Mutations in a minibinder designed against a VapC family toxin

The target was a bacterial type II toxin-antitoxin system VapC family toxin.

Target sequence: MNVLLDTHVLLWTLADSRKLSPAAVRVYQNPGNVIYVSAASFWEIGIKISLGKLSLHTANWTGELGKELELNGIRWLPIELAHCALVATLPFHHRDPFDRLLVAQALHEGMALMTADAALAAYEIKVVW

Starting binder sequence: SEELSEEERERRRREENEMIGLLLALFAIIELRKAKKKGETLTVEELADKHIVAEYEEEVKEIFREVVKAKQ

The predicted pose of the binder on its target:
Amino acid sequence: MNVLLDTHVLLWTLADSRKLSPAAVRVYQNPGNVIYVSAASFWEIGIKISLGKLSLHTANWTGELGKELELNGIRWLPIELAHCALVATLPFHHRDPFDRLLVAQALHEGMALMTADAALAAYEIKVVW
Amino acid sequence: SEELSEEERERRRREENEMIGLLLALFAIIELRKAKKKGETLTVEELADKHIVAEYEEEVKEIFREVVKAKQ
Repeated sequence: MNVLLDTHVLLWTLADSRKLSPAAVRVYQNPGNVIYVSAASFWEIGIKISLGKLSLHTANWTGELGKELELNGIRWLPIELAHCALVATLPFHHRDPFDRLLVAQALHEGMALMTADAALAAYEIKVVW
Repeated sequence: SEELSEEERERRRREENEMIGLLLALFAIIELRKAKKKGETLTVEELADKHIVAEYEEEVKEIFREVVKAKQ
């Protein structure tokens, strides 16, 4: 099963794995599952830094996160034009632009979305938590 | 129901604050790993010097105290 992480789940995975649900842990423990993180999650992090909500003195925060992805076997999912097109058709069950793009990517790629946000279950995606 | 109720606005603030806190914790963990590879330790003050959040200075230091406690 191909699984796309939302940003919170990515950060719990890397910084506080005790916050992961039992179902999320089982997904990580099954080697038949492939775990992805979206470029949208890195964009969300970049926006928080640019808005002054977080100031990092490391020049290479993306390189550091990239190393964490490798160490945890997490694959990169770029944003494609088809993802952008699909997001434009989503009903407004949720208004967060980052979550809406993750939902569109999950739909287009046929992936499950790993998220603790119950509101995203309103979309026709497979939700793991 | 137009956009956001007060409860929805508070929920979004909590989620954002949690995400910022997790990012700070993650980068503190990364800095502690680098220091440990060199045979060094870092204080809360040294971690705070690497990461500045003007509106949340005391909250940031609390996050770093927890990471230092857990990782050193």

All structures and binding outcomes described here were predicted by computation, and none was measured.

Round 1 introduced V67->A into the third helix of the starting binder, the initial baseline, and was predicted to be highly damaging. The valine had made no consistent contact with the target, yet the alanine variant could not be placed reliably. The contacts did not explain this result, and the mutation was dropped.

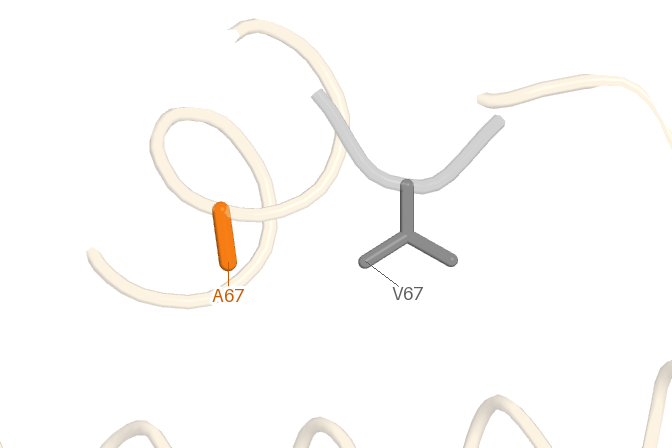
V67->A overlaid on the earlier pose, with the old side chain gray and the new one orange; target residues, blue in other close-ups, are too distant to be drawn. Dashes in these pictures mark polar contacts in a single prediction; the description keeps to bonds found in a majority of the models.

In round 2, E15->D in the binder's first helix was predicted to be tolerated. Both residues formed a hydrogen bond to target H8 through the backbone. The shorter aspartate no longer put a negative charge near target D117, but this brought no clear benefit, suggesting that the repulsion had been minor. The baseline kept E15.

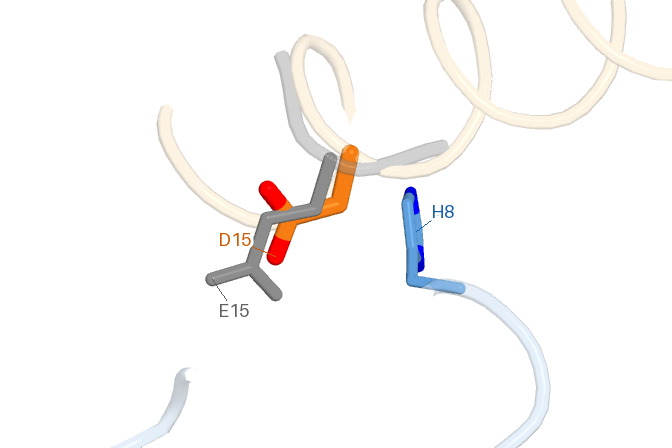
E15->D beside target H8.

Round 3 tested E16->M at the next position, and the modelled interaction stayed about as strong. The glutamate had rested against target K48 and K53, forming a salt bridge with the latter. Methionine lay against target K48 and L51, and binder E15 lost its hydrogen bond to target H8. New nonpolar contact may have offset the polar losses. The mutation was not adopted.

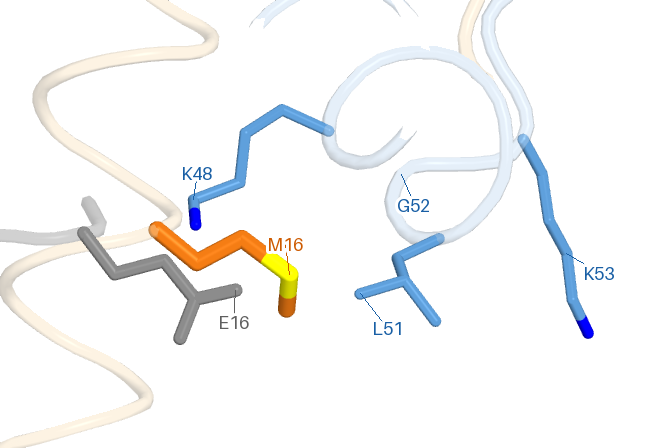
E16->M with target K48, L51, G52 and K53.

Round 4 combined D49->Y + K50->L + I52->T, in the binder's second helix and the following loop, and was predicted to diminish binding greatly. Binder K50 had leaned on target H57, their backbones joined by a hydrogen bond, while binder D49 and I52 had only grazed target H57 and S55, respectively. The variant had no dependable placement, so the loss could not be traced to any one mutation. The baseline stood.

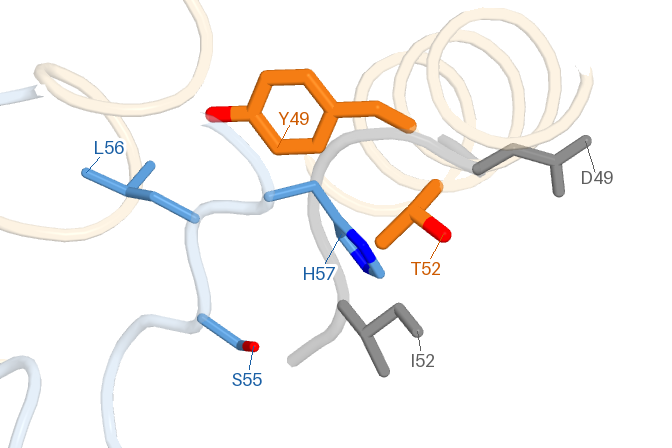
D49->Y and I52->T overlaid on the earlier pose, with target S55, L56 and H57.

With E15->L + R33->Y + D49->N, round 5 gave a design expected to be a much weaker binder. In the baseline, binder R33 on the first helix formed a salt bridge with target E68, binder E15 hydrogen-bonded to target H8, and binder D49 brushed target H57. Tyrosine cannot supply the charge for that salt bridge, which may have contributed, but the variant's position was too uncertain to assign new contacts. The set was discarded.

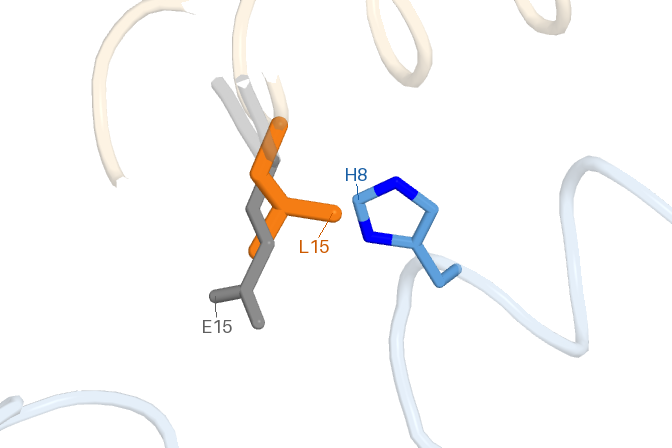
E15->L overlaid on the earlier pose, next to target H8.

Round 6 made A54->Q in the loop after the binder's second helix and was predicted to boost binding greatly. Neither residue touched the target consistently, but the surrounding interface shifted. Binder Y56 gained a hydrogen bond to the backbone of target S55, and binder L26 reached target A15. Meanwhile, binder K50 lost its backbone bond to target H57, binder H51 and V53 left target L56 and L54, and binder E66 approached the like-charged target D16. The benefit may therefore have been indirect, arising from a different seating of the loop. This design became the baseline.

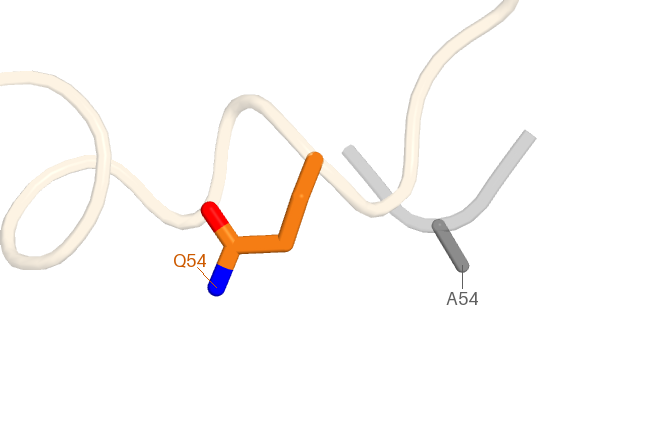
A54->Q with the old binder overlaid on the new pose and no target residue near enough to draw.

In round 7, E31->D + E55->D + V67->A made the modelled interaction stronger. Binder E31, in the first helix, had skimmed target H57, whereas D31 had no consistent partner, nor did either residue at loop position 55. Binder V67 by now lay against target A15 and D16, and alanine retained the D16 contact. Binder Q54 gained hydrogen bonds to target S55 and the backbone of target G52, plausibly because its amide suited the exposed polar groups of that loop. Binder M19 exchanged target H8 for I45, while binder L26 lost target A15 and binder K34 lost its salt bridge to target E64. No single mutation could be credited, although the contrast with round 1 suggested that the effect of A67 depended on the rest of the sequence. All three were carried into the new baseline.

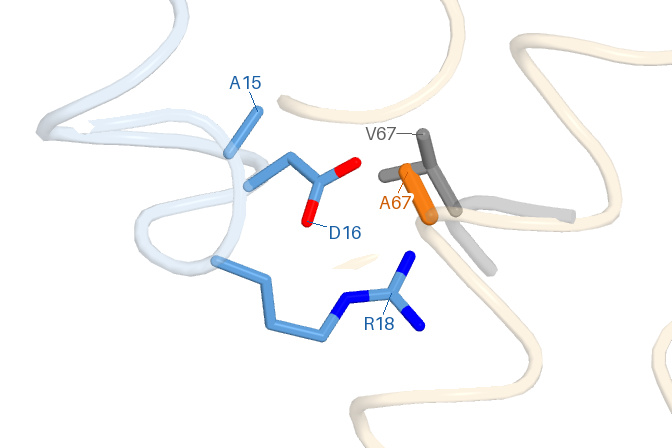
V67->A with target A15, D16 and R18.

Round 8 placed E16->W + L22->F + L26->V along the first helix and was expected to hurt. Tryptophan still lay against target K48 and K53 but could not keep the glutamate's salt bridges to them. Binder L22 had covered target L11 and W12, whereas the bulkier phenylalanine left L11 and spread over target W12, A15, D16 and K19. The shorter V26 kept target L14 but met A15 in place of L65. Binder E18 also lost its hydrogen bond to target W12. Lost charge pairing or a poorer hydrophobic fit could have been responsible, and the baseline was retained.

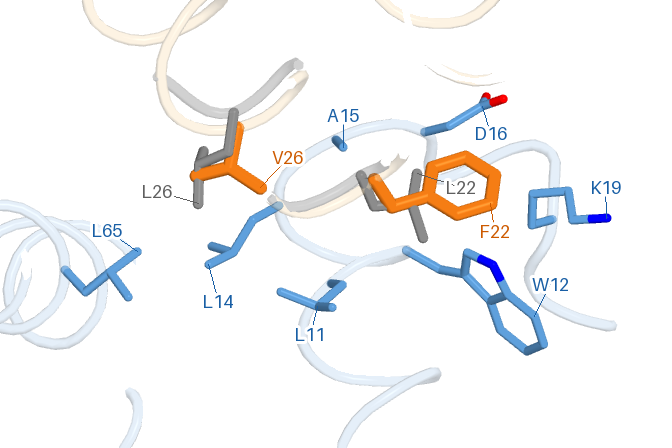
L22->F and L26->V among target L11, W12, L14, A15, D16, K19 and L65.

The mutations of round 9, Q54->S + A67->V + K71->R, were predicted to be tolerated. Serine only brushed target S55, giving up the glutamine's hydrogen bonds. On the third helix, valine added target A15 to the contact with D16, and arginine hydrogen-bonded to the backbones of target L14 and A15, where lysine had hardly reached. Binder E66 and A70 lost contact with target R18, while binder K34 regained its salt bridge. Gains and losses apparently balanced, and the set was not carried forward.

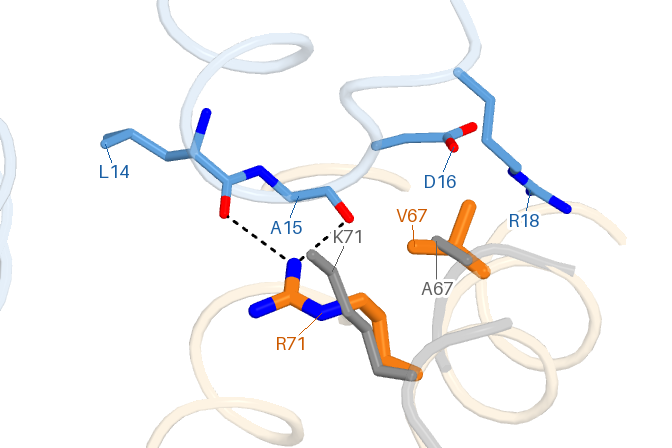
A67->V and K71->R with target L14, A15, D16 and R18.

Round 10 tried L22->Q, which left predicted binding essentially unchanged. Leucine had contacted target L11 and W12, and the polar glutamine kept only W12. The salt bridge from binder K34 to target E64 reappeared and may have compensated. The position did not seem to require a fully hydrophobic residue, but L22 stayed in the baseline.

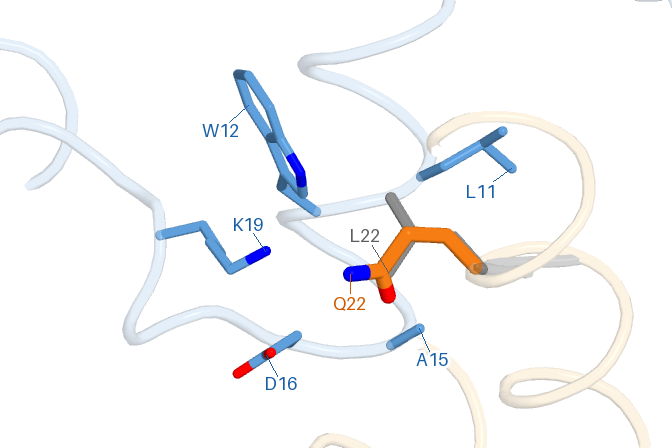
L22->Q with target L11, W12, A15, D16 and K19.

In round 11, E18->Q in the first helix was expected neither to help nor to hurt. The glutamate had rested on target H8 and W12, with a hydrogen bond to W12 and a salt bridge to target K19. Neutral glutamine made only glancing contact with H8 and W12. The lost bonds perhaps offered little net benefit because water competes for such groups. The baseline was unchanged.

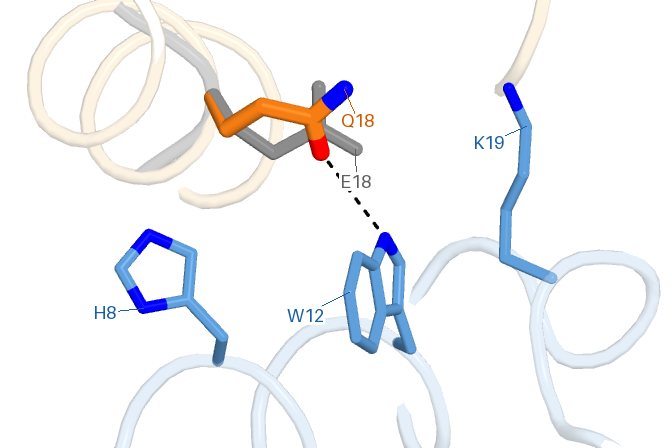
E18->Q near target H8, W12 and K19.

Round 12 introduced L22->I, and the modelled interaction held at about the same strength. Isoleucine, similar in size and hydrophobicity, preserved the contacts with target L11 and W12. Among other shifts, binder M19 traded target L11 for H8, binder L24 left target L54, and binder L26 gained target A15. The mutation was not kept.

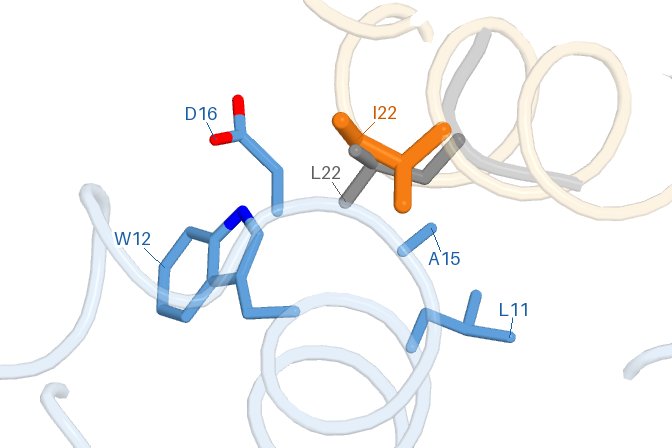
L22->I with target L11, W12, A15 and D16.

E18->A, in round 13, was predicted to be tolerated. Alanine gave up the glutamate's interactions with target W12 and K19 and scarcely reached target H8, while binder K34 again paired with target E64. Together with round 11, this suggested that a well-connected side chain could still be dispensable. The baseline retained E18.

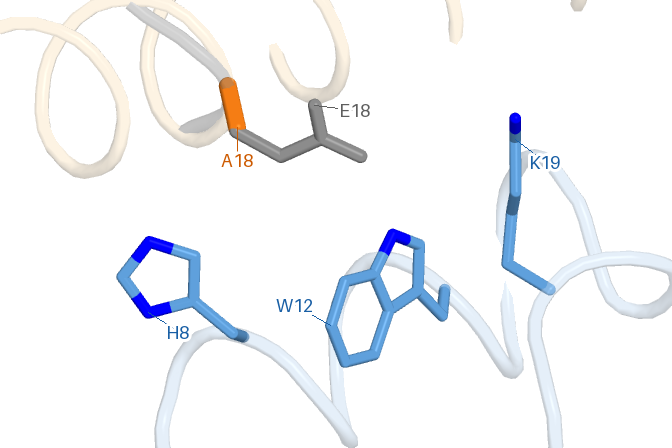
E18->A near target H8, W12 and K19.

Round 14 applied E18->Y + I20->T + F27->L to the first helix, and the modelled interaction got weaker. Binder F27 had nestled among target L56, T58, W61, E64 and L65, of which leucine reached only L56. Threonine loosened the contact that I20 had made with target K53, tyrosine merely skirted target H8 and W12, and binder E16 no longer lay against target K48 and K53. Since position 18 had accepted other changes, underfilling the site around F27 was a likely contributor, though it was not tested alone. The set was rejected.

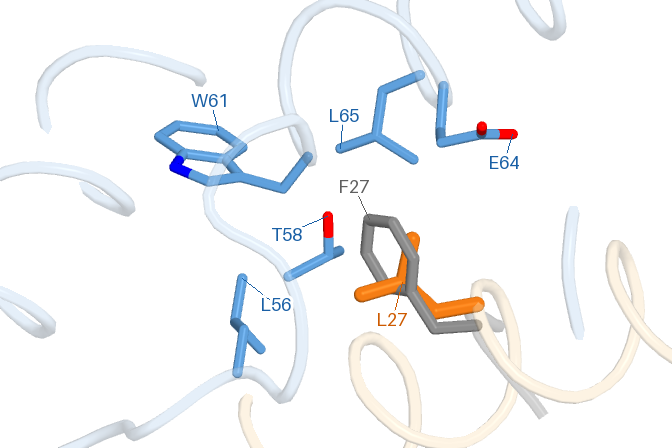
F27->L among target L56, T58, W61, E64 and L65.

Round 15 tested I30->S, a turn beyond F27, and was predicted to diminish binding. Isoleucine had lain against target E68, whereas the small, polar serine made only marginal contact with target E64 and E68. Binder E66 also lost its backbone hydrogen bond to target R18, and binder A67 left target D16. Nonpolar bulk may have covered the aliphatic part of target E68 and helped seat the helices. I30 was retained.

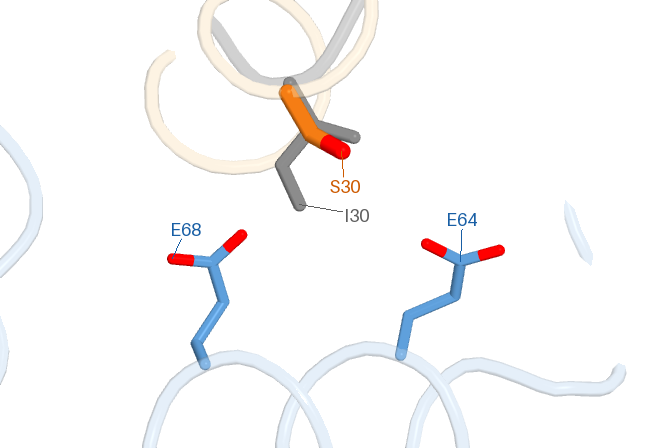
I30->S beside target E64 and E68.

In round 16, L22->I + F27->K + I30->H was predicted to be severely damaging. I22 kept the contacts with target L11 and W12. K27 touched target T58 and formed a salt bridge with target E64 but abandoned target L56, W61 and L65, and H30 lost the hold that isoleucine had on target E68. Binder M19 and L26 also withdrew from target I45 and L65. Because L22->I alone had been tolerated, the loss probably arose at position 27, position 30 or both, with the new charge pair failing to replace hydrophobic burial. The baseline stood.

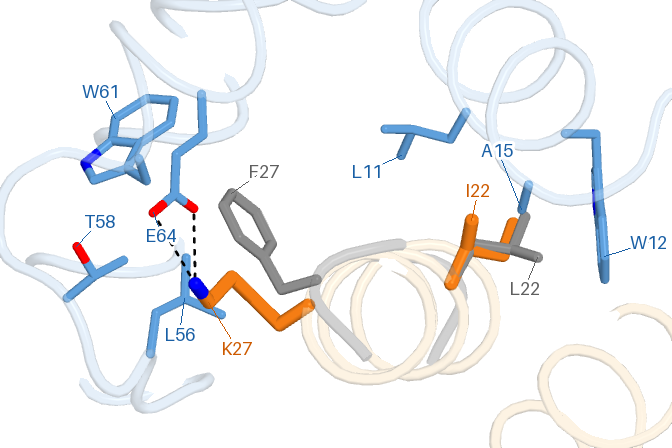
F27->K and L22->I with target L11, W12, A15, L56, T58, W61 and E64.

The best design overall came from round 7. It carried E31->D + A54->Q + E55->D + V67->A and was expected to be a much stronger binder than the starting design, with a confidently predicted interface.

Final binder sequence: SEELSEEERERRRREENEMIGLLLALFAIIDLRKAKKKGETLTVEELADKHIVQDYEEEVKEIFREAVKAKQ

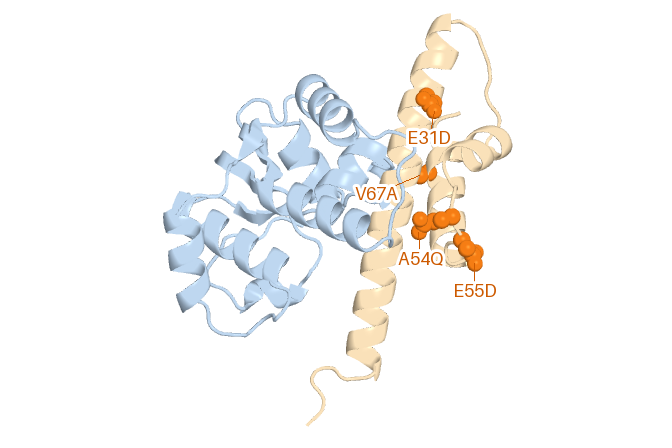
The final complex, with the target pale blue, the binder pale orange and side chains that differ from the start as orange spheres.

The predictions favored a binder whose first helix presented a hydrophobic face, with M19, L23 and L26 against target L11, L14, I45 and L65. They appeared to prefer an aromatic residue at binder position 27, beside target L56 and W61, and nonpolar bulk at position 30. Complementary charges flanked this face, binder E16 meeting target K48 and K53 and binder R33 meeting target E68, although methionine could replace E16 in the starting design. Glutamine was favored over alanine at binder position 54, where it and Y56 came to hydrogen-bond with the target's G52 to S55 loop; serine was tolerated there alongside third-helix changes. Binder positions 15, 18 and 22 accepted the single substitutions tried. The predictions argued against serine at position 30, and against combinations that shrank or charged F27, removed the R33 salt bridge, altered positions 16, 22 and 26 together, or rewrote the segment around binder K50.